# Designing a minibinder for a Centromere protein J C-terminal domain-containing protein

The target is a Centromere protein J C-terminal domain-containing protein from Deuterostomia.

Target sequence: NTYSNLFSTEKHFPDGRKEITFPDQTIKNLFPDGQEESIFPDGTIVRVQRDGNKIIEFNNGQRELHTAQFKRREYPDGTVKTVYTNGHQETKYTSGRIRVKDKDGNVLMDTKL

Starting minibinder: GLLEWVKLRIDLAEYMVAPEFFPDDSSPEIRKAKKDFDNAVKAVEKALKKAEKDGSEKNLKELLKRLKAFMDADAKLVKLIEAQEKQ

The predicted pose of the binder on its target:
Amino acid sequence: NTYSNLFSTEKHFPDGRKEITFPDQTIKNLFPDGQEESIFPDGTIVRVQRDGNKIIEFNNGQRELHTAQFKRREYPDGTVKTVYTNGHQETKYTSGRIRVKDKDGNVLMDTKL
Amino acid sequence: GLLEWVKLRIDLAEYMVAPEFFPDDSSPEIRKAKKDFDNAVKAVEKALKKAEKDGSEKNLKELLKRLKAFMDADAKLVKLIEAQEKQ
Repeated sequence: NTYSNLFSTEKHFPDGRKEITFPDQTIKNLFPDGQEESIFPDGTIVRVQRDGNKIIEFNNGQRELHTAQFKRREYPDGTVKTVYTNGHQETKYTSGRIRVKDKDGNVLMDTKL
Repeated sequence: GLLEWVKLRIDLAEYMVAPEFFPDDSSPEIRKAKKDFDNAVKAVEKALKKAEKDGSEKNLKELLKRLKAFMDADAKLVKLIEAQEKQ
């Protein structure tokens, strides 16, 4: 079934999925299991899992995960940075080096390789 | 609707430019652009709350004005961050 107004179109599917299309071609999917997905015209995808965790696939090759405990960003070069709720920031490099900073930027640990 | 779309754009922009993920030695230009972005987000959020309470033409026009300024600030900041990451 399709429902439209002056700004957006909403489609309802037999399995319970709902699809909302916005004028800029952003598409938001609402799945029956509670997951959500937003697909933006620049190629970025934001997924919200049933538990509230979020996965963001940016159009520049970066990928980000949000949980109740941390935010983690994966870079195209393989670097992974994690920011915890206490403000600590951990960077893991492909070399194996790990650097940890507190919320004020003070280095707590650096395993320089 | 429009209001839902605005919320999606604000969320996406804030994910992309979270300061926790800036380069350690962000240039003064990036720092200024981030401040401009934060101010623009506050203005959009204020206008969005008003439009949610009262969807008058006045409030929707103000929301669209602030939305444009926000999108300009976002694009500028993202470009500066991407340029520094390529160095």

All structures and binding effects described here are computed, and none has been measured.

## Trial 1: G1K + E20H

The binder's Gly1 hydrogen-bonds through its backbone to target Ser8, while Glu20 does the same to target Lys81 and rests against Val83. What happens with lysine and histidine in their places?

The variant ranks lower, and the starting design stays. Its placement on the target is too uncertain to read contacts from, so the cause remains open.

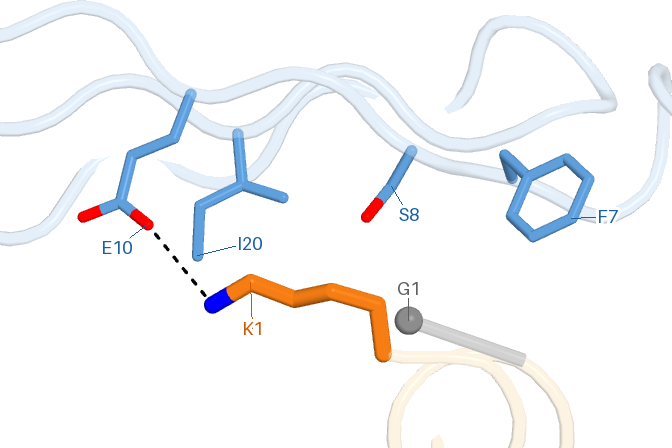
G1K near target Phe7, Ser8, Glu10 and Ile20, with the old side chain gray, the new one orange and target residues blue. Only one of the repeated predictions is pictured each time, with dashes for its possible hydrogen bonds; some don't hold up in repeat predictions, and the text doesn't count them.

## Trial 2: F21H + E29K

Phe21, in a binder loop, lies against target Glu64, Lys71, Arg73, Lys81 and Val83; Glu29, in the second helix, has no lasting contact. How do a histidine and a charge reversal fare?

Predicted affinity falls. His21 keeps only target Arg73, Lys29 stays clear, and binder Leu8 loses target Phe40. Long charged side chains have greasy stems, which a phenyl ring probably covers better than a smaller, polar ring.

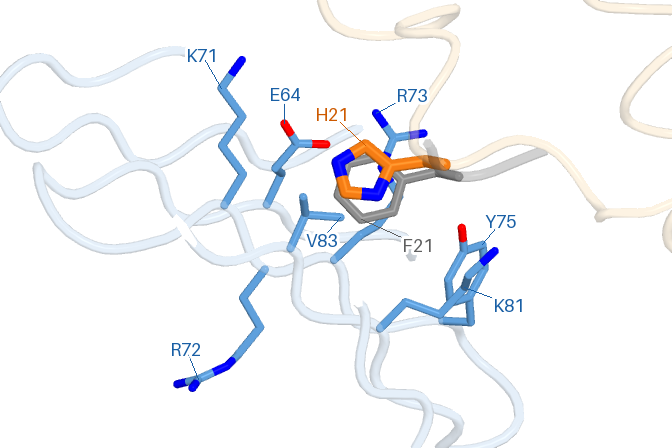
F21H among target Glu64, Lys71, Arg73, Lys81 and Val83.

## Trial 3: L2Y + Y15W

In the binder's first helix, Leu2 touches target Phe7. Tyr15 lies against target Ile56, Phe58 and His66, hydrogen-bonding to Lys54 and, through its backbone, to Arg73. What do larger aromatic residues do here?

The ranking is essentially unchanged, and neither replacement is kept. Tyr2 adds target Pro23. Trp15 gains Val46 but gives up Phe58 and the Lys54 hydrogen bond, while binder Leu8 loses target Phe22. Gains and losses may cancel.

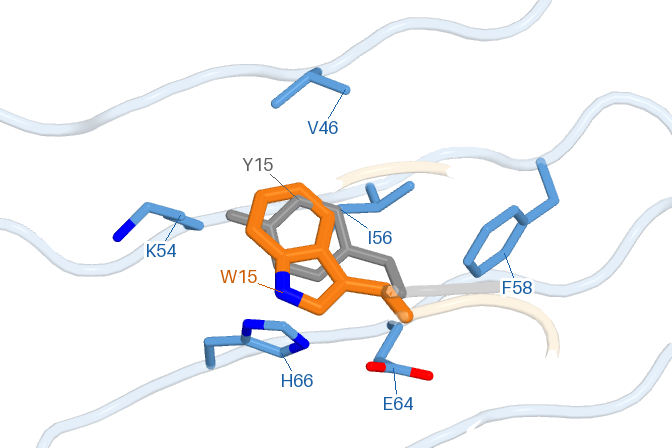
Y15W beside target Val46, Lys54, Ile56, Phe58 and His66.

## Trial 4: A18M + E85D

The binder's loop residue Ala18 makes no steady contact, and Glu85, in the third helix, only grazes target Tyr75. What follows from lengthening one and shortening the other?

The modelled interface improves, making this the best design so far. Met18 reaches target His66 and Lys71; Asp85 has no lasting contact, and binder Leu8 loses target Phe40. The flexible methionine plausibly covers surface that alanine cannot reach, though its effect is not isolated.

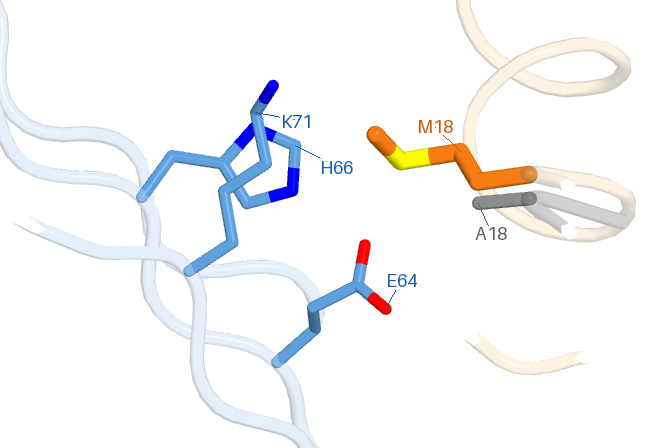
A18M near target Glu64, His66 and Lys71.

## Trial 5: F21W + D24S

Binder Phe21 now lies against target Lys71, Arg72, Arg73, Lys81 and Val83, and binder Asp24 forms salt bridges with target Arg99 and Lys101. How does a bigger ring combine with a neutral serine?

The pair is computed to be unfavorable. Trp21 keeps the ring's contacts and adds target Glu64, but Ser24 trades the salt bridges for a hydrogen bond to the backbone of target Asp104. Binder Trp5 also loses target Phe7. The missing charge is a likely cost, although tryptophan may contribute.

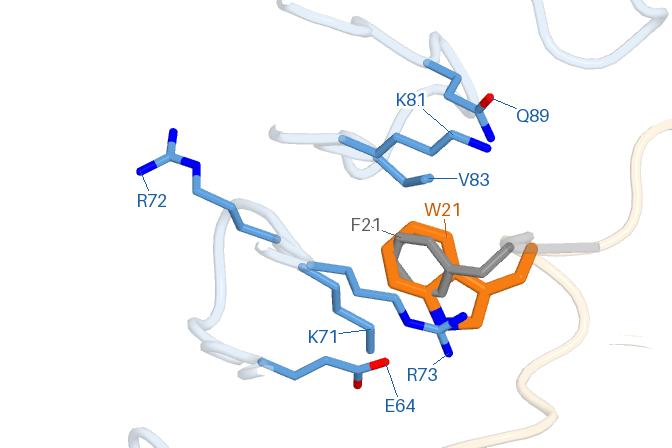
F21W among target Glu64, Lys71, Arg72, Arg73, Lys81 and Val83.

## Trial 6: L8Q + Y15S

Binder Leu8 touches target Phe22 and Lys28, and Tyr15 spans target Val46, Lys54, Ile56, Phe58 and His66. What do glutamine and serine make of these sites?

Predicted affinity falls sharply. Gln8 hydrogen-bonds to target Ser38 and meets Phe40; Ser15 bonds to Glu64 and keeps the backbone bond to Arg73. The ring's broad contact is gone, however, and binder Glu4, Trp5 and Met18 also lose contacts. New hydrogen bonds seem poor payment for uncovering nonpolar surface.

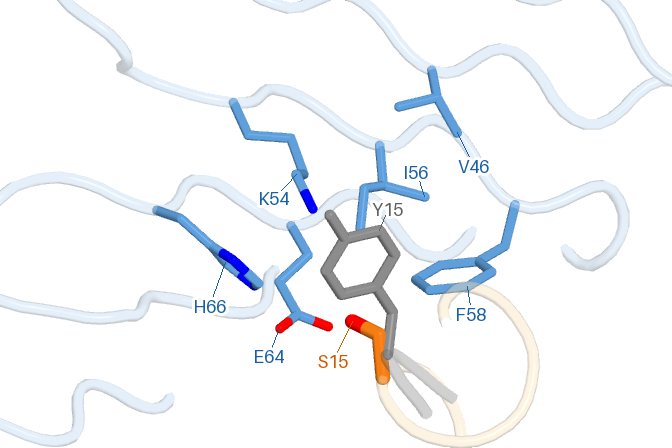
Y15S beside target Val46, Ile56, Phe58, Glu64 and His66.

## Trial 7: M16Q + N39K

Binder Met16 leans on target Phe58 and makes a backbone hydrogen bond to Arg73, while Asn39, in the second helix, has no steady partner. What is the effect of glutamine and lysine?

This variant outperforms the best design so far in silico and succeeds it. Gln16 keeps Phe58 without the backbone bond, Lys39 stays off the target, and binder Leu8 regains target Phe40. The first helix may sit better, but the contacts do not show which replacement helps.

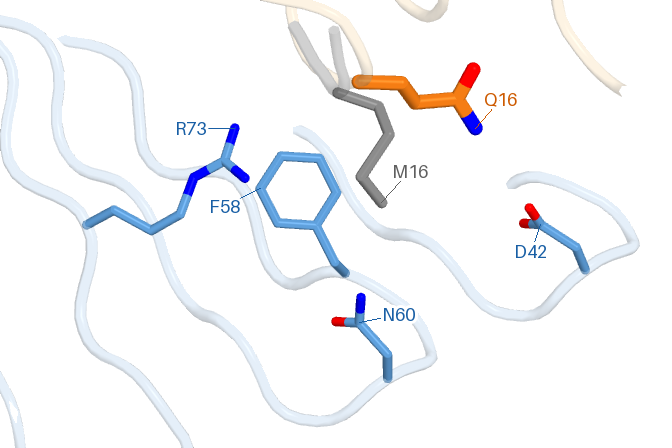
M16Q near target Asp42, Phe58, Asn60 and Arg73.

## Trial 8: D11E + V41K

Neither Asp11 in the binder's first helix nor Val41 in its second holds a contact with the target. What comes of replacing them with glutamate and lysine?

The design ranks higher, and both replacements carry forward. Neither new residue engages the target, so contacts do not explain the gain. Glutamate and lysine suit helices better than aspartate and valine do, which might steady the binder's fold.

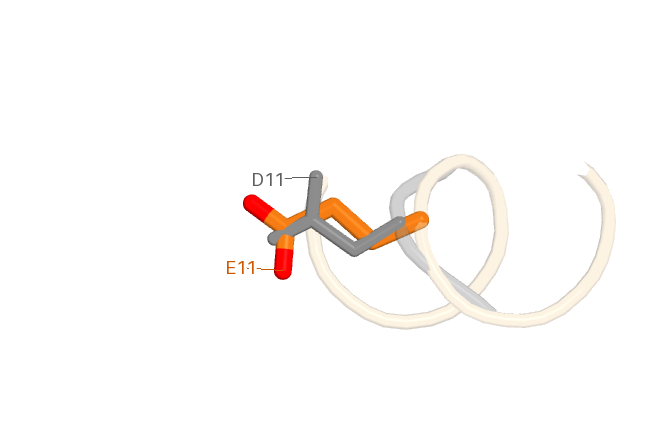
D11E, with no target residue close enough to be drawn.

## Trial 9: M18G + F21L

Binder Met18 touches target His66 and Lys71, next to the patch from Glu64 to Val83 that Phe21 covers. How does the loop respond to glycine and leucine?

The modelled interface deteriorates badly. Gly18 only brushes target Glu64 and Arg73, Leu21 holds no contact, and binder Glu20 loses its backbone bond to target Lys81, although binder Asp25 gains a salt bridge to target Arg99. The loop apparently needs side chains that reach the surface; being hydrophobic may not suffice at position 21.

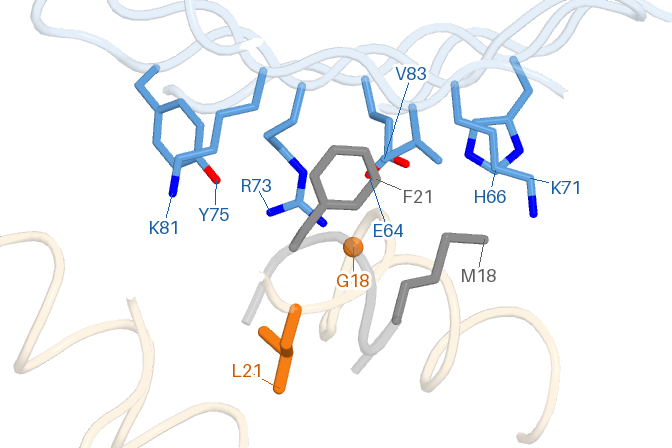
F21L and M18G near target Glu64, His66, Lys71, Arg73, Lys81 and Val83.

## Trial 10: Q16Y + E20D

Binder Gln16 rests on target Phe58, and Glu20 touches target Val83 while its backbone bonds to Lys81. What do a ring and a shorter acid bring?

They underperform in silico. The old contacts survive, Tyr16 adds hydrogen bonds to target Asn60 and, by its backbone, Arg73, and Asp20 pairs with Lys71. Elsewhere, binder Asp24 loses target Arg99. That loss may matter, but the contacts give no clear explanation.

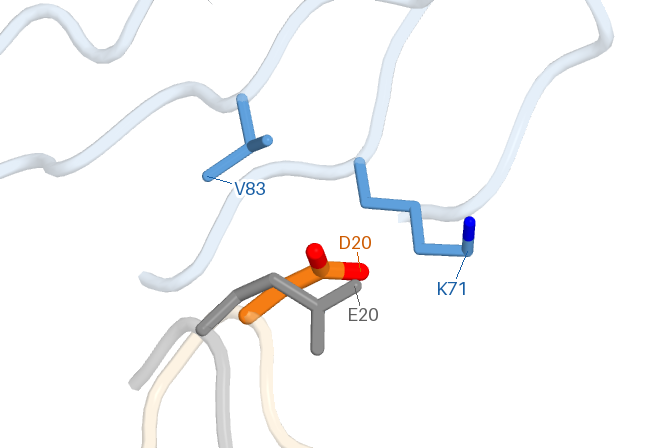
E20D beside target Lys71 and Val83.

## Trial 11: Y15W + E82Q

Binder Tyr15 covers the patch around target Ile56 and hydrogen-bonds to Lys54, while Glu82, in the third helix, bonds to target Asn60. How do tryptophan and glutamine compare?

The variant ranks lower. Trp15 covers the same patch without the Lys54 bond, and Gln82 merely skims target Asn59 and Asn60. Binder Trp5 gains target Pro23, but Met18 loses target His66. Since Trp15 was part of a neutral pair in trial 3, the lost Asn60 bond is a suspect, though the background also differs.

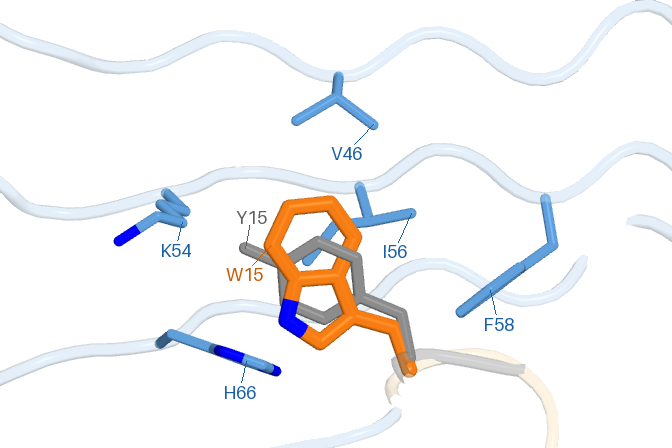
Y15W against target Val46, Lys54, Ile56, Phe58 and His66.

## Trial 12: E4W + L8N

Binder Glu4 touches target Phe22 and forms a salt bridge with Lys28; Leu8 contacts Phe22 and Phe40. What if position 4 turns aromatic and position 8 polar?

The combination is computed to be strongly unfavorable. Trp4 meets target Ile20 and Phe22 but cannot form the salt bridge. Asn8 bonds to Lys28 and keeps Phe40, losing Phe22. Binder Gln16 gains a bond to target Asp42, while binder Asp24 loses target Arg99. As in trial 6, an amide seems ill suited to this aromatic patch.

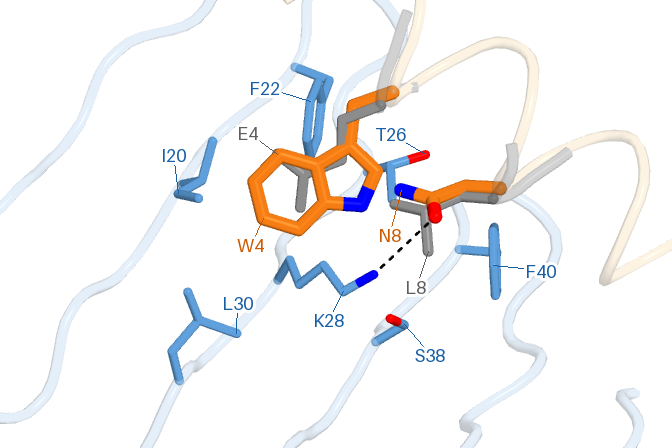
L8N and E4W near target Ile20, Phe22, Lys28 and Phe40.

## Trial 13: R9Y + Q16Y

Binder Arg9 forms a salt bridge with the target's Asp24, and binder Gln16 touches target Phe58. What does tyrosine do at both positions?

Predicted affinity falls steeply, and no reliable binding arrangement emerges. Removing the positive charge could be responsible, but Tyr16 also appeared in a lower-ranked variant in trial 10.

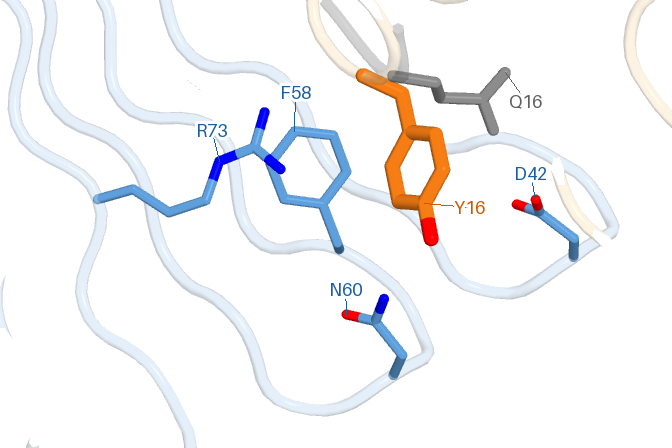
Q16Y near target Asp42, Phe58, Asn60 and Arg73, with the variant laid onto the earlier design's pose.

## Trial 14: L8A + R9K

Binder Leu8 touches target Phe22 and Phe40, and neighboring Arg9 pairs with the target's Asp24. What happens when each keeps its chemical class but shrinks?

The modelled interface deteriorates. Lys9 preserves the salt bridge, whereas Ala8 retains only Phe40. Leucine's reach to Phe22 therefore looks useful. The drop is milder than in the trials with amides at position 8, although the accompanying replacements differ.

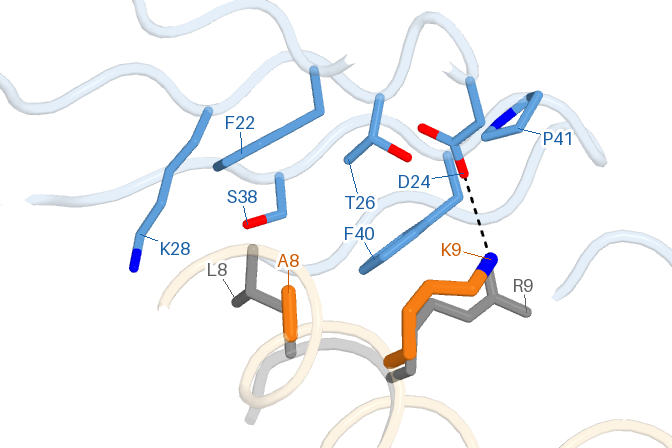
L8A and R9K near target Phe22, Asp24 and Phe40.

## Trial 15: L2F + E20F

Binder Leu2 touches target Phe7, and Glu20 engages target Lys81 and Val83. How does phenylalanine fare in both places?

The variant ranks far lower. Phe2 shifts to target Leu6. Phe20 lies against Lys81, Val83 and Gln89 without the backbone bond, while binder Phe21 loses target Lys71 and Val83 and Met18 loses His66. The added ring may pull the loop out of position.

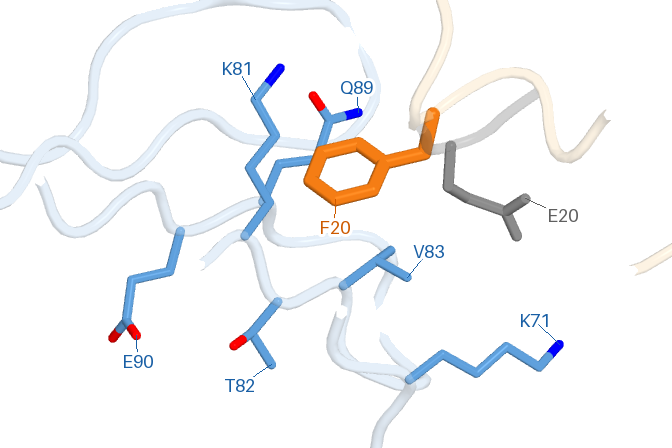
E20F near target Lys71, Lys81, Val83 and Gln89.

## Trial 16: L2Q + D24G

Binder Leu2 rests on target Phe7, and binder Asp24 pairs with target Arg99 and Lys101. What do glutamine and glycine change?

Predicted affinity falls. Gln2 only grazes target Leu6 and Phe7, and Gly24 has no steady partner. Binder Trp5 and Leu60 gain target Pro23 and Leu6, respectively, but Gly1 and Trp5 lose hydrogen bonds and Tyr15 loses contact with target Lys54. Together with trial 5, this suggests that the acid at position 24 is useful.

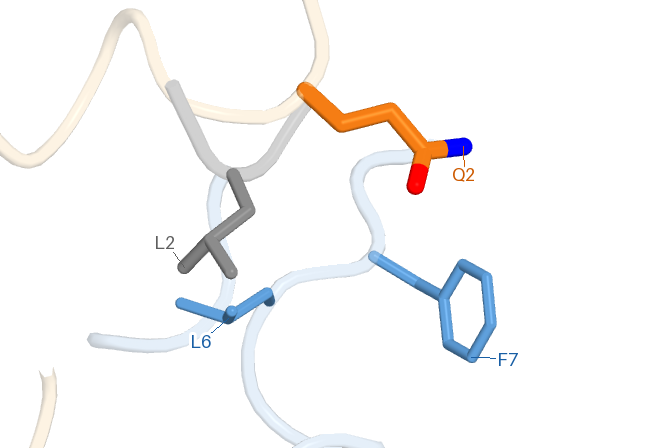
L2Q beside target Leu6 and Phe7.

## Trial 17: F21A + F22Y

Binder Phe21 covers the patch around target Arg73, whereas the binder's Phe22 just brushes target Lys81. What follows from removing one ring and adding a hydroxyl to the other?

The variant underperforms in silico by a wide margin. Ala21 only skims target Arg73 and Tyr75, and binder Glu20 lets go of target Lys81 and Val83. Tyr22 behaves like its predecessor, pointing to the missing ring as the likely cause.

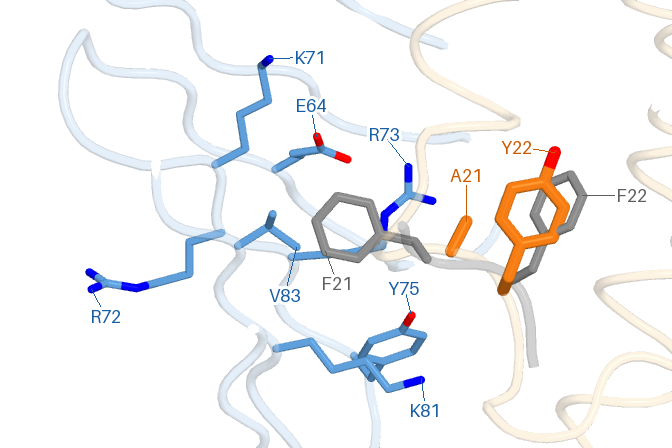
F21A and F22Y near target Glu64, Lys71, Arg73, Tyr75, Lys81 and Val83.

## Trial 18: E4K + L12Y

Binder Glu4 touches target Phe22 and pairs with Lys28, while Leu12 lies against target Phe40 and Thr44. How do a reversed charge and a larger side chain work together?

The replacements are computed to be unfavorable. Tyr12 keeps leucine's contacts and adds hydrogen bonds to target Asp42 and Thr44. Lys4 keeps Phe22 but loses the salt bridge, and repulsion from Lys28 may outweigh any gain.

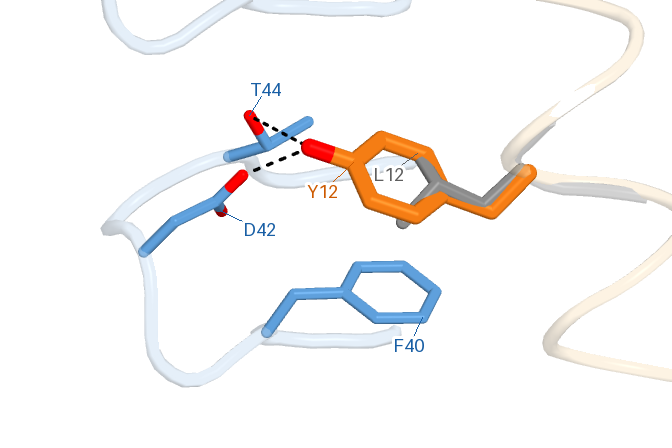
L12Y beside target Phe40, Asp42 and Thr44.

## Trial 19: W5Y + F21H

Binder Trp5 lies against the target's Phe22 and Asp24, hydrogen-bonding to the latter, and Phe21 covers the patch around target Arg73. What do tyrosine and histidine offer?

The design ranks lower. Tyr5 preserves those contacts and adds target Phe7, but His21 holds only Arg73, now with a hydrogen bond. This echoes trial 2 and suggests that position 21 needs broad coverage.

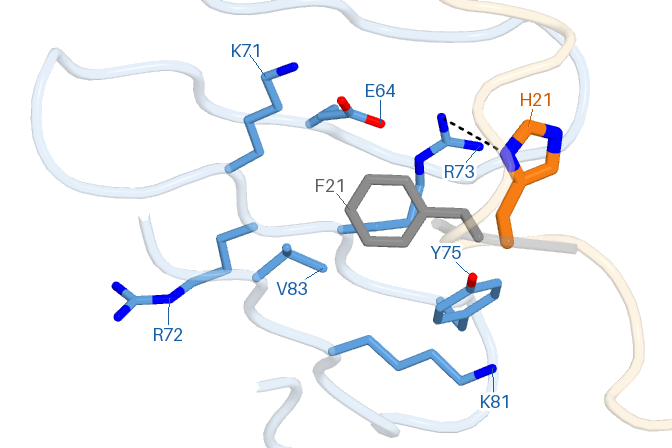
F21H among target Glu64, Lys71, Arg72, Arg73, Lys81 and Val83.

## What the predictions favor

The overall best is the design from trial 8, carrying D11E + M16Q + A18M + N39K + V41K + E85D. It ranks far higher than the start, and its interface is predicted with confidence.

Final sequence: GLLEWVKLRIELAEYQVMPEFFPDDSSPEIRKAKKDFDKAKKAVEKALKKAEKDGSEKNLKELLKRLKAFMDADAKLVKLIEAQDKQ

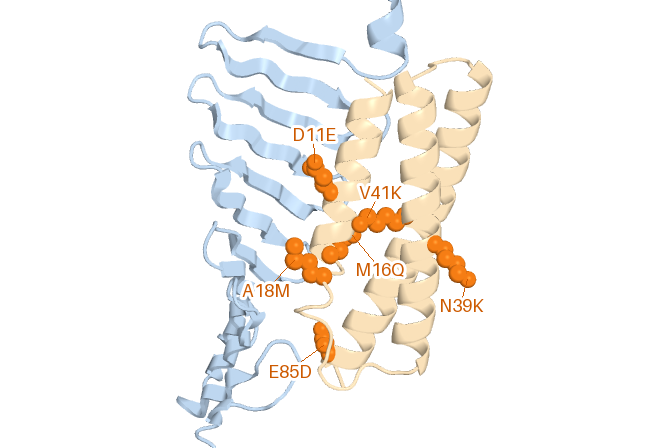
The final complex, with the target pale blue, the binder pale orange and side chains that differ from the start as orange spheres.

Along the binder's first helix, the predictions favor nonpolar coverage of the target's strands: leucine at position 8 against Phe22 and Phe40, and a large aromatic residue at 15, preferably tyrosine, over Val46, Ile56 and Phe58. Binder Leu2, Trp5, Leu12 and Gln16 extend this surface. In the following loop, they favor phenylalanine at 21 across target Lys71, Arg73, Lys81 and Val83, supported by methionine at 18 and glutamate at 20.

Around these contacts, they favor matched charges: binder Glu4 with target Lys28, binder Arg9 with target Asp24, and binder Asp24 with target Arg99 and Lys101. Binder Glu82 adds a hydrogen bond to target Asn60, and helix-friendly residues may help away from the interface.

Because replacements came in pairs, individual effects remain inferences. Still, the predictions argue against small or polar residues at 8 and 21, serine at 15, rings at 16 or 20, and giving up salt bridges in exchange for new contacts elsewhere.